Side-chain substitutions in a minibinder against an AsnC family protein

The surface covered by the binder was a largely hydrophobic patch of beta strands and adjoining loops on an AsnC family protein from Actinomycetes. All structures and binding effects described here came from computation, and none was measured.

Target sequence: MALASPGPIRIAKGAAAESHNPNSHYPNSRYPNRSVRCHVVVQAYILIQTEVGKAASVAEAIAGIAGVVLAEDVTGPYDVIARVEANTVDELGKLVIAKIQDVPGITRTLTCTVVHV

Starting minibinder, 82 residues: SSEEEEEERERDREFKLIIQVFFDDSDKDREEQLEEAEEIARILADFLRKRNPDYDIDYEVHPHTSGGRYIFTIIIYFVKKR

The two are predicted to dock like this:
Amino acid sequence: MALASPGPIRIAKGAAAESHNPNSHYPNSRYPNRSVRCHVVVQAYILIQTEVGKAASVAEAIAGIAGVVLAEDVTGPYDVIARVEANTVDELGKLVIAKIQDVPGITRTLTCTVVHV
Amino acid sequence: SSEEEEEERERDREFKLIIQVFFDDSDKDREEQLEEAEEIARILADFLRKRNPDYDIDYEVHPHTSGGRYIFTIIIYFVKKR
């Protein structure tokens, strides 16, 4: 397989987003409702496991991919955390997450989908 | 005094980030998956604390069931330091 671990949880939002979507009263001015985010921005955190010793090189490679807002090697059960954005769910999967998974040295990814309220 | 301004600043100082996770191929029961989701929430909260030093960050994890799988909603609270 070209990707080390495309993980069964590539986009968790689809399974849960339909059960409840509270449009709460008045978000604050720094993170206003969807209209201030200008065109729907889909966001996720990708938790990444790498081959031993590859965390820094993987983080650097991921940071150069369009749609990656930040990527940082970390300690613990995951080796790299990336925040990603795209204009659509399809674009996030095809143009951002898939490119991350093609980076050599990645063994597993977990997608943690941001839900907007 | 400026109690209205302080209340308005207090409202501006609190934010939520809501994240959903599920474990597609896990043989673990709900309690074990909840422990894994709480680990993920802690990892994300620690990462966010490093990048947002002006905020106190805490979190909650809420399990629910959809389509025969457990889904975990992680709510991360950002409260600006006083």

The binder's first strand paired with the target, I18 and Q20 forming backbone hydrogen bonds to target V115 and T113. Its second helix laid I40, I43, L44 and F47 across the patch, and its R51 formed a salt bridge with target E72. Each variant was made from, and compared with, the best design up to that point, called the parent sequence.

The first variant carried I43F, at a helix position that touched target P77 and Y78. This form of the binder was predicted to grip the target about as tightly as the parent sequence and was not kept. In a shifted pose, the ring also reached target L47, V74, G76 and I81, and binder E39 met target P77, yet the wider contact brought no evident gain.

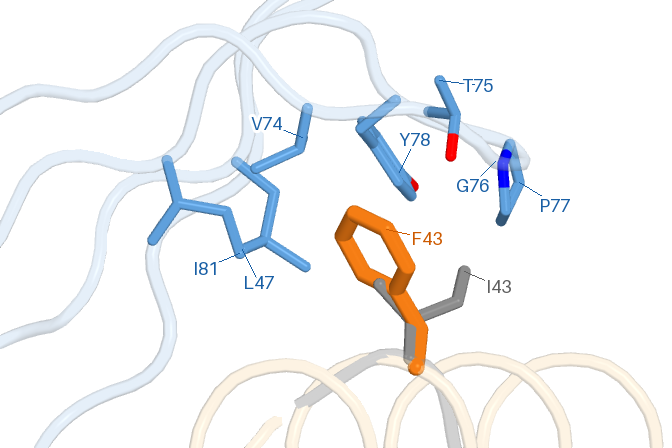
I43F near target L47, V74, P77, Y78 and I81, with the old side chain gray, the new one orange and target residues blue. Dashes in these pictures mark polar contacts in a single prediction; the text goes by what most predictions agree on, which may be fewer bonds.

The next variant combined I43F with E10I, at a first-helix glutamate that had no lasting target contact. Relative to the parent sequence, predicted binding was essentially unchanged. The pose shifted and F43 again spread onto target L47, V74 and G76, while I10 stayed out of the interface.

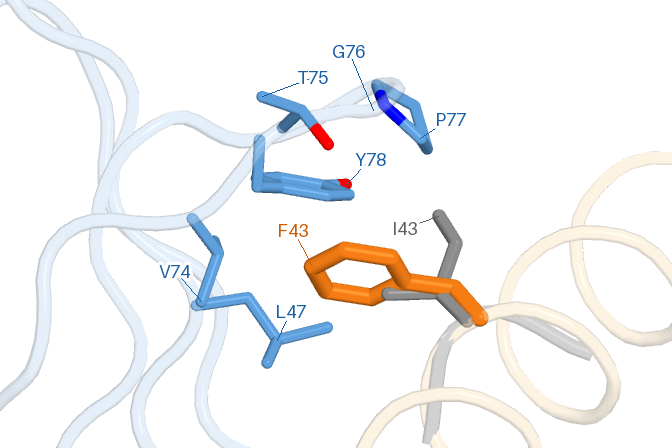
I43F beside target L47, V74, P77 and Y78.

K28M replaced a binder loop lysine that did not engage the target. In silico, the substitution was expected to lower affinity. M28 found no partner either, but the binder moved and its V21 lost contact with target L110, suggesting an indirect effect.

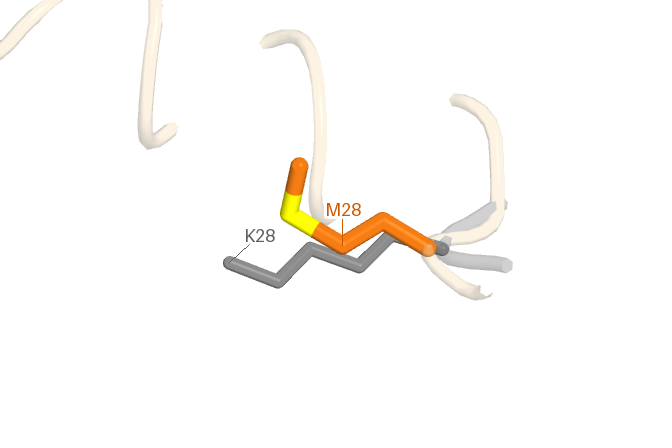
K28M, with no target residue near enough to be drawn.

F15A and V21I were made together in the first strand, where F15 had no regular target contact and V21 rested against target L110 and C112. The result was likely a poorer binder than the parent sequence. In the altered pose, I21 kept only C112. The extra bulk may have fitted badly, although removal of the F15 ring could also have mattered.

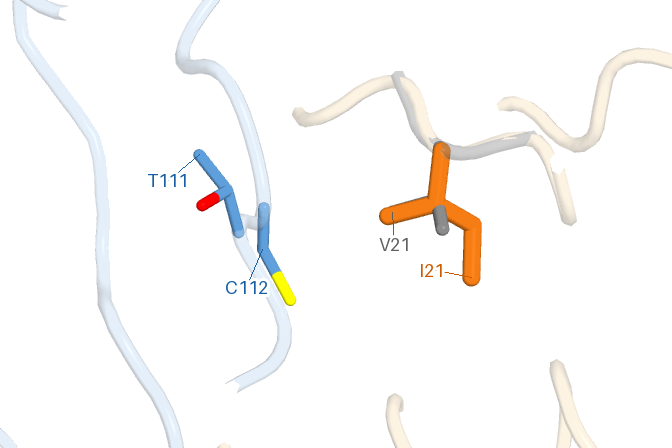
V21I beside target T111 and C112.

D24E lengthened an acidic loop residue outside the binder's contact surface. When it was introduced, modelled binding held roughly steady. The pose changed, but E24 kept the same charge and likewise made no persistent contact.

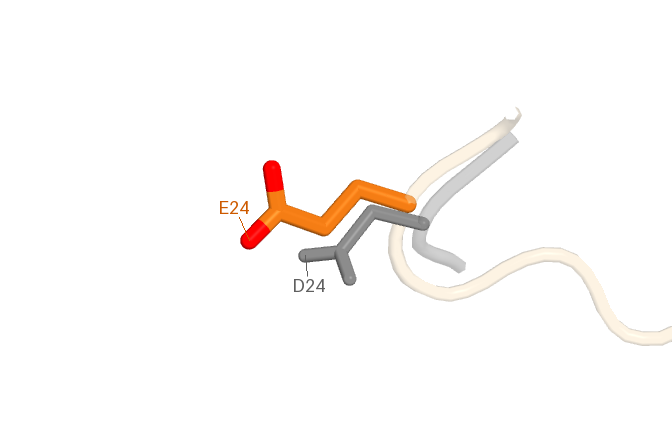
D24E, with no target residue within drawing range.

D24Q, at the same noncontacting position, was then paired with I43F, replacing the isoleucine that lay against target P77 and Y78. This form was predicted to grip the target more tightly, and it became the parent sequence. The binder shifted, F43 covered target L47, V74, P77, Y78 and I81, and binder E39 reached P77. Because I43F alone had made similar contacts without benefit, D24Q seemed to contribute, by itself or in combination. Q24 had no stable target contact to explain how.

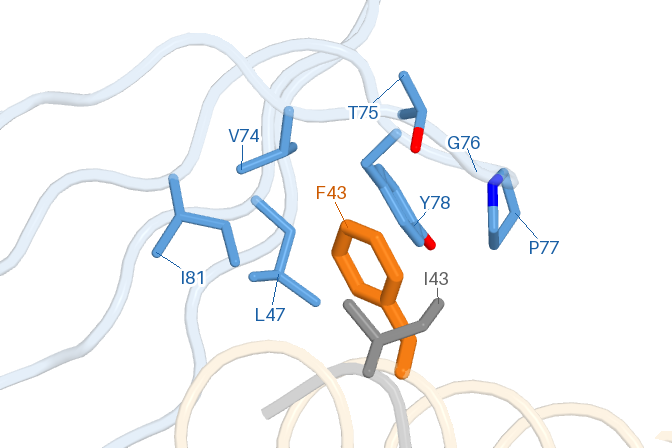
I43F among target L47, V74, P77, Y78 and I81.

E36I and F43Y changed two helix residues, a glutamate that grazed target Y78 and the phenylalanine seated among target L47, V74, P77, Y78 and I81. Relative to the parent sequence, computed binding deteriorated sharply. No reliable pose emerged, so contacts could not show which substitution was responsible.

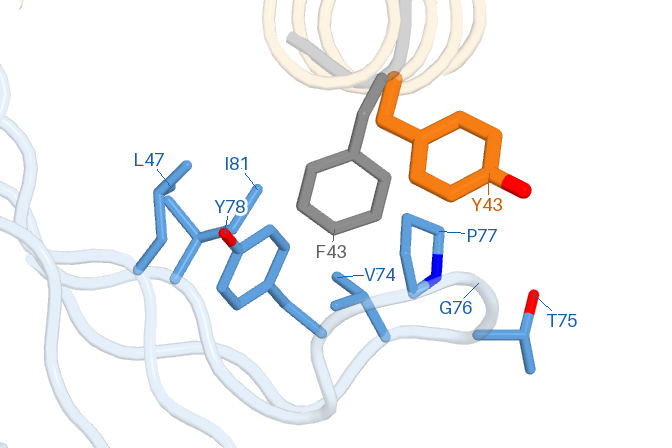
F43Y overlaid on the parent's pose, near target L47, V74, P77, Y78 and I81.

H64R altered a histidine in the binder's second strand that had no consistent target partner. In silico, it was expected to leave affinity about the same. The binder settled differently, but the arginine also remained outside the interface.

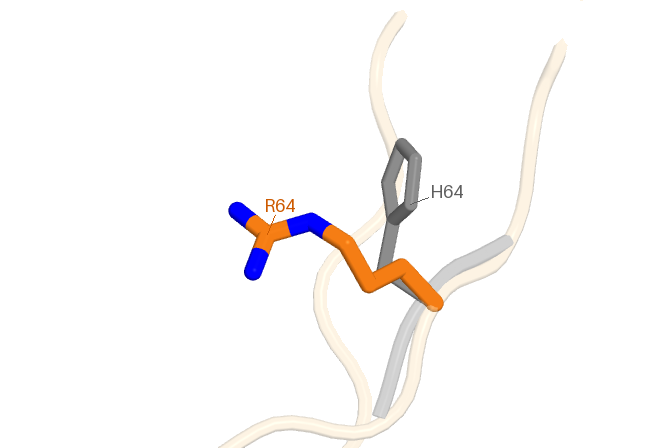
H64R, with no target residue close enough to appear.

F43Y was next made alone, adding a hydroxyl to the ring that touched target L47, V74, P77, Y78 and I81. The model judged it likely a far poorer binder than the parent sequence. Y43 touched target G76, P77 and I81 but lost L47, V74 and Y78, and a new salt bridge from binder E36 to target R108 did not compensate. Burying a hydroxyl without a hydrogen-bond partner is costly, which probably made tyrosine a poor match for this nonpolar site.

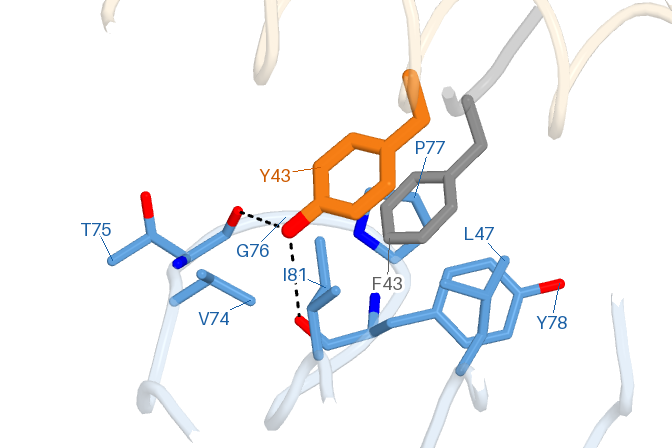
F43Y beside target L47, V74, G76, P77, Y78 and I81.

F23Y and E36D changed a loop phenylalanine that leaned on target L110 and the glutamate at the edge of target Y78. When they were introduced, predicted binding declined steeply, and the binder could not be placed with confidence. A hydroxyl against leucine or a shorter acid less suited to a helix might have been responsible, but the two were not separated.

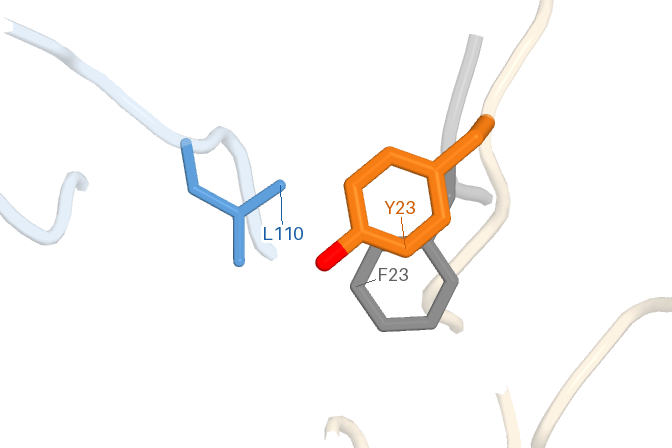
F23Y overlaid on the parent's pose, next to target L110.

Q20E was combined with F43L. Binder Q20 had bonded to the backbone of target T113 and touched V115, while F43 occupied the site between target L47 and Y78. This form was predicted to grip the target less tightly. E20 preserved the contacts of glutamine, whereas L43 lost target L47 and P77. As the pose shifted, binder V21 and F47 lost target L110 and V74, respectively, although binder E36 and L44 gained target R108 and I81. Leucine may have underfilled the site, but an effect of the new charge could not be excluded.

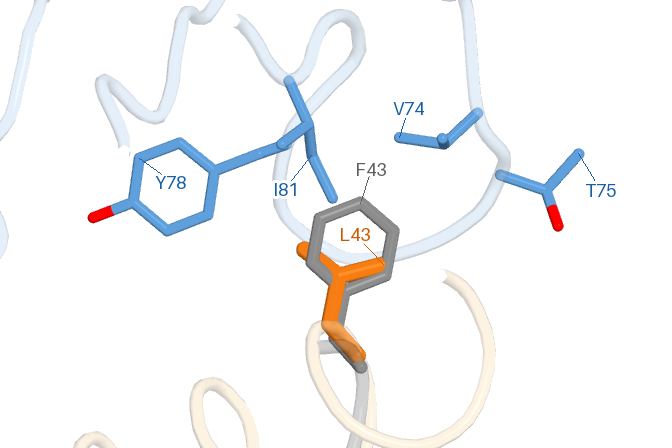
F43L near target V74, T75, Y78 and I81.

E36P replaced the helix glutamate that only brushed target Y78. Relative to the parent sequence, modelled binding deteriorated greatly. P36 made no lasting target contact, but so small a loss hardly explained the result. Proline lacks the amide hydrogen used in helical hydrogen bonds, so it may have distorted the binding helix.

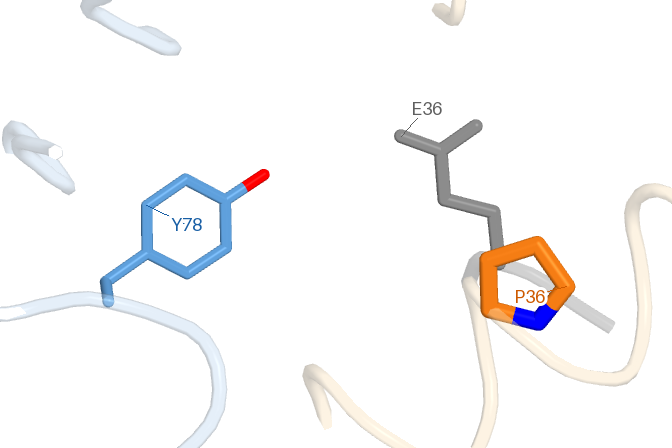
E36P beside target Y78.

L48F enlarged a helix residue that scarcely reached target Y45. In silico, it was expected to raise affinity, and this variant became the parent sequence. F48 now lay against Y45, while binder I19 exchanged its contact with Y45 for one with target T113. The larger ring probably closed a gap that leucine had left open.

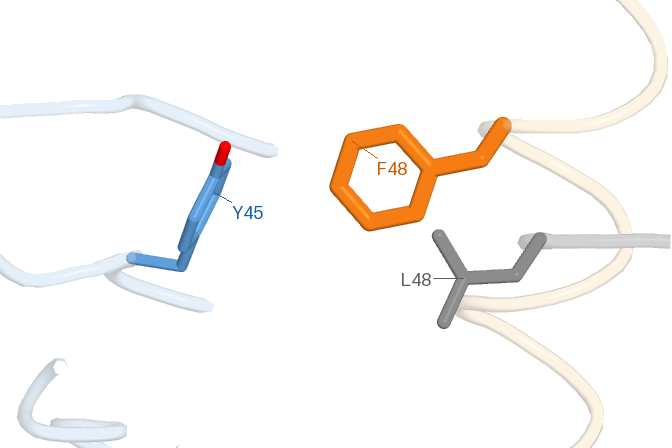
L48F beside target Y45.

F43Y and F47A altered rings on successive turns of the binder helix. F43 had touched target L47, V74, P77 and Y78, and F47 had touched target E72, V74 and I81. The prediction was for a far poorer binder than the parent sequence, with no trustworthy pose. F43Y had already been damaging alone, so the cost of truncating F47 remained unknown.

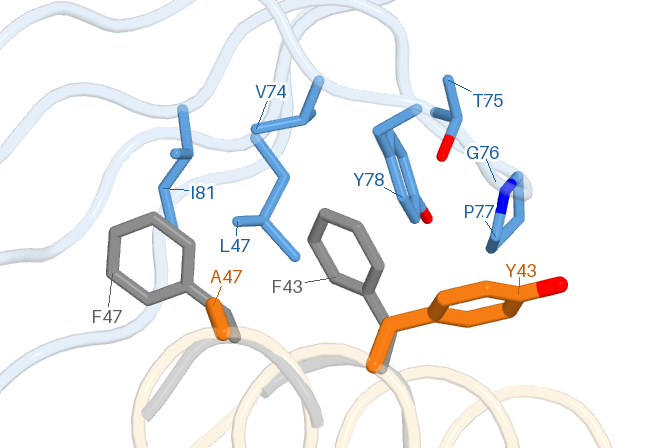
F43Y and F47A overlaid on the parent's pose, near target L47, V74, P77, Y78 and I81.

D12E and I18V changed a first-helix aspartate with no regular target contact and a strand isoleucine that touched target V115 and V117. When both were introduced, computed binding held about steady, and the parent sequence was retained. V18 lost V117 but kept its packing and backbone hydrogen bond with V115, suggesting that strand pairing mattered more here than side-chain reach.

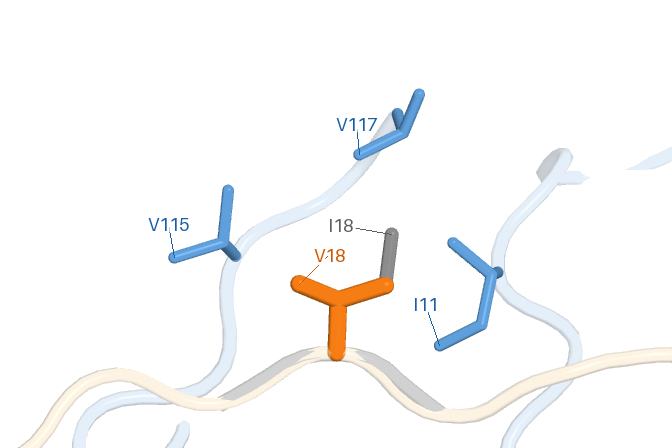
I18V near target I11, V115 and V117.

I40Y replaced a helix isoleucine nestled among target L47, Y78 and L110. This form was predicted to grip the target much less tightly. No dependable pose was obtained, but tyrosine was plausibly too long or too polar for that space.

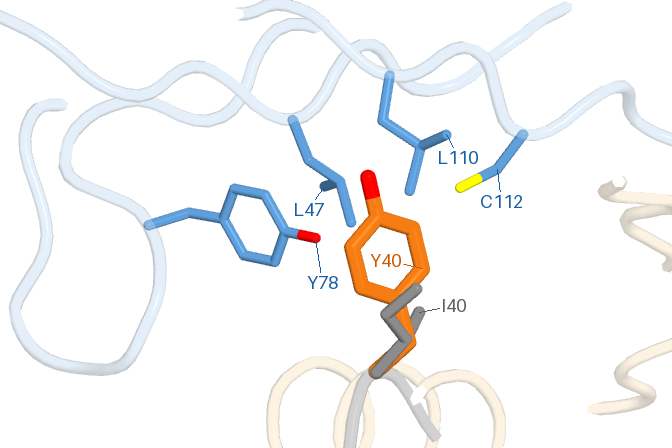
I40Y overlaid on the parent's pose, among target L47, Y78, L110 and C112.

The best design overall carried D24Q, I43F and L48F. It was predicted to bind far better than the starting design, and its interface was modelled with confidence.

Final sequence: SSEEEEEERERDREFKLIIQVFFQDSDKDREEQLEEAEEIARFLADFFRKRNPDYDIDYEVHPHTSGGRYIFTIIIYFVKKR

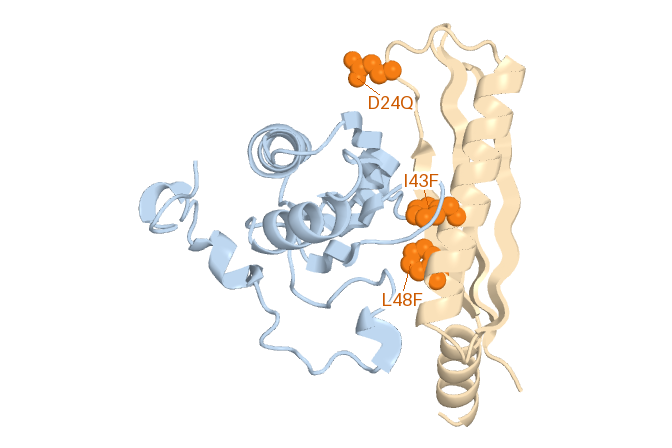
The final complex, with the target pale blue, the binder pale orange and the side chains changed by D24Q, I43F and L48F as orange spheres.

The predictions favored a binder that met this target with a paired strand and a hydrophobic helix face. Binder positions 18 and 20 supplied backbone hydrogen bonds, with valine tolerated at 18, while nonpolar L17, I19, V21 and F23 covered the target strand from L110 to V114. On the helix, the preferred arrangement was isoleucine at 40, phenylalanine at 43 against target L47, V74, P77 and Y78, phenylalanine at 47 near target V74 and I81, and phenylalanine at 48 against target Y45. The benefit with F43 appeared only alongside glutamine at 24. Binder E36 and R51 flanked this core with salt bridges to target R108 and E72.

The predictions argued most clearly against tyrosine at binder positions 40 and 43 and proline at 36, and less strongly against methionine at 28. Isoleucine at 21, tyrosine at 23, isoleucine or aspartate at 36, leucine at 43 and alanine at 47 also warranted caution, although each was tested only with a second substitution.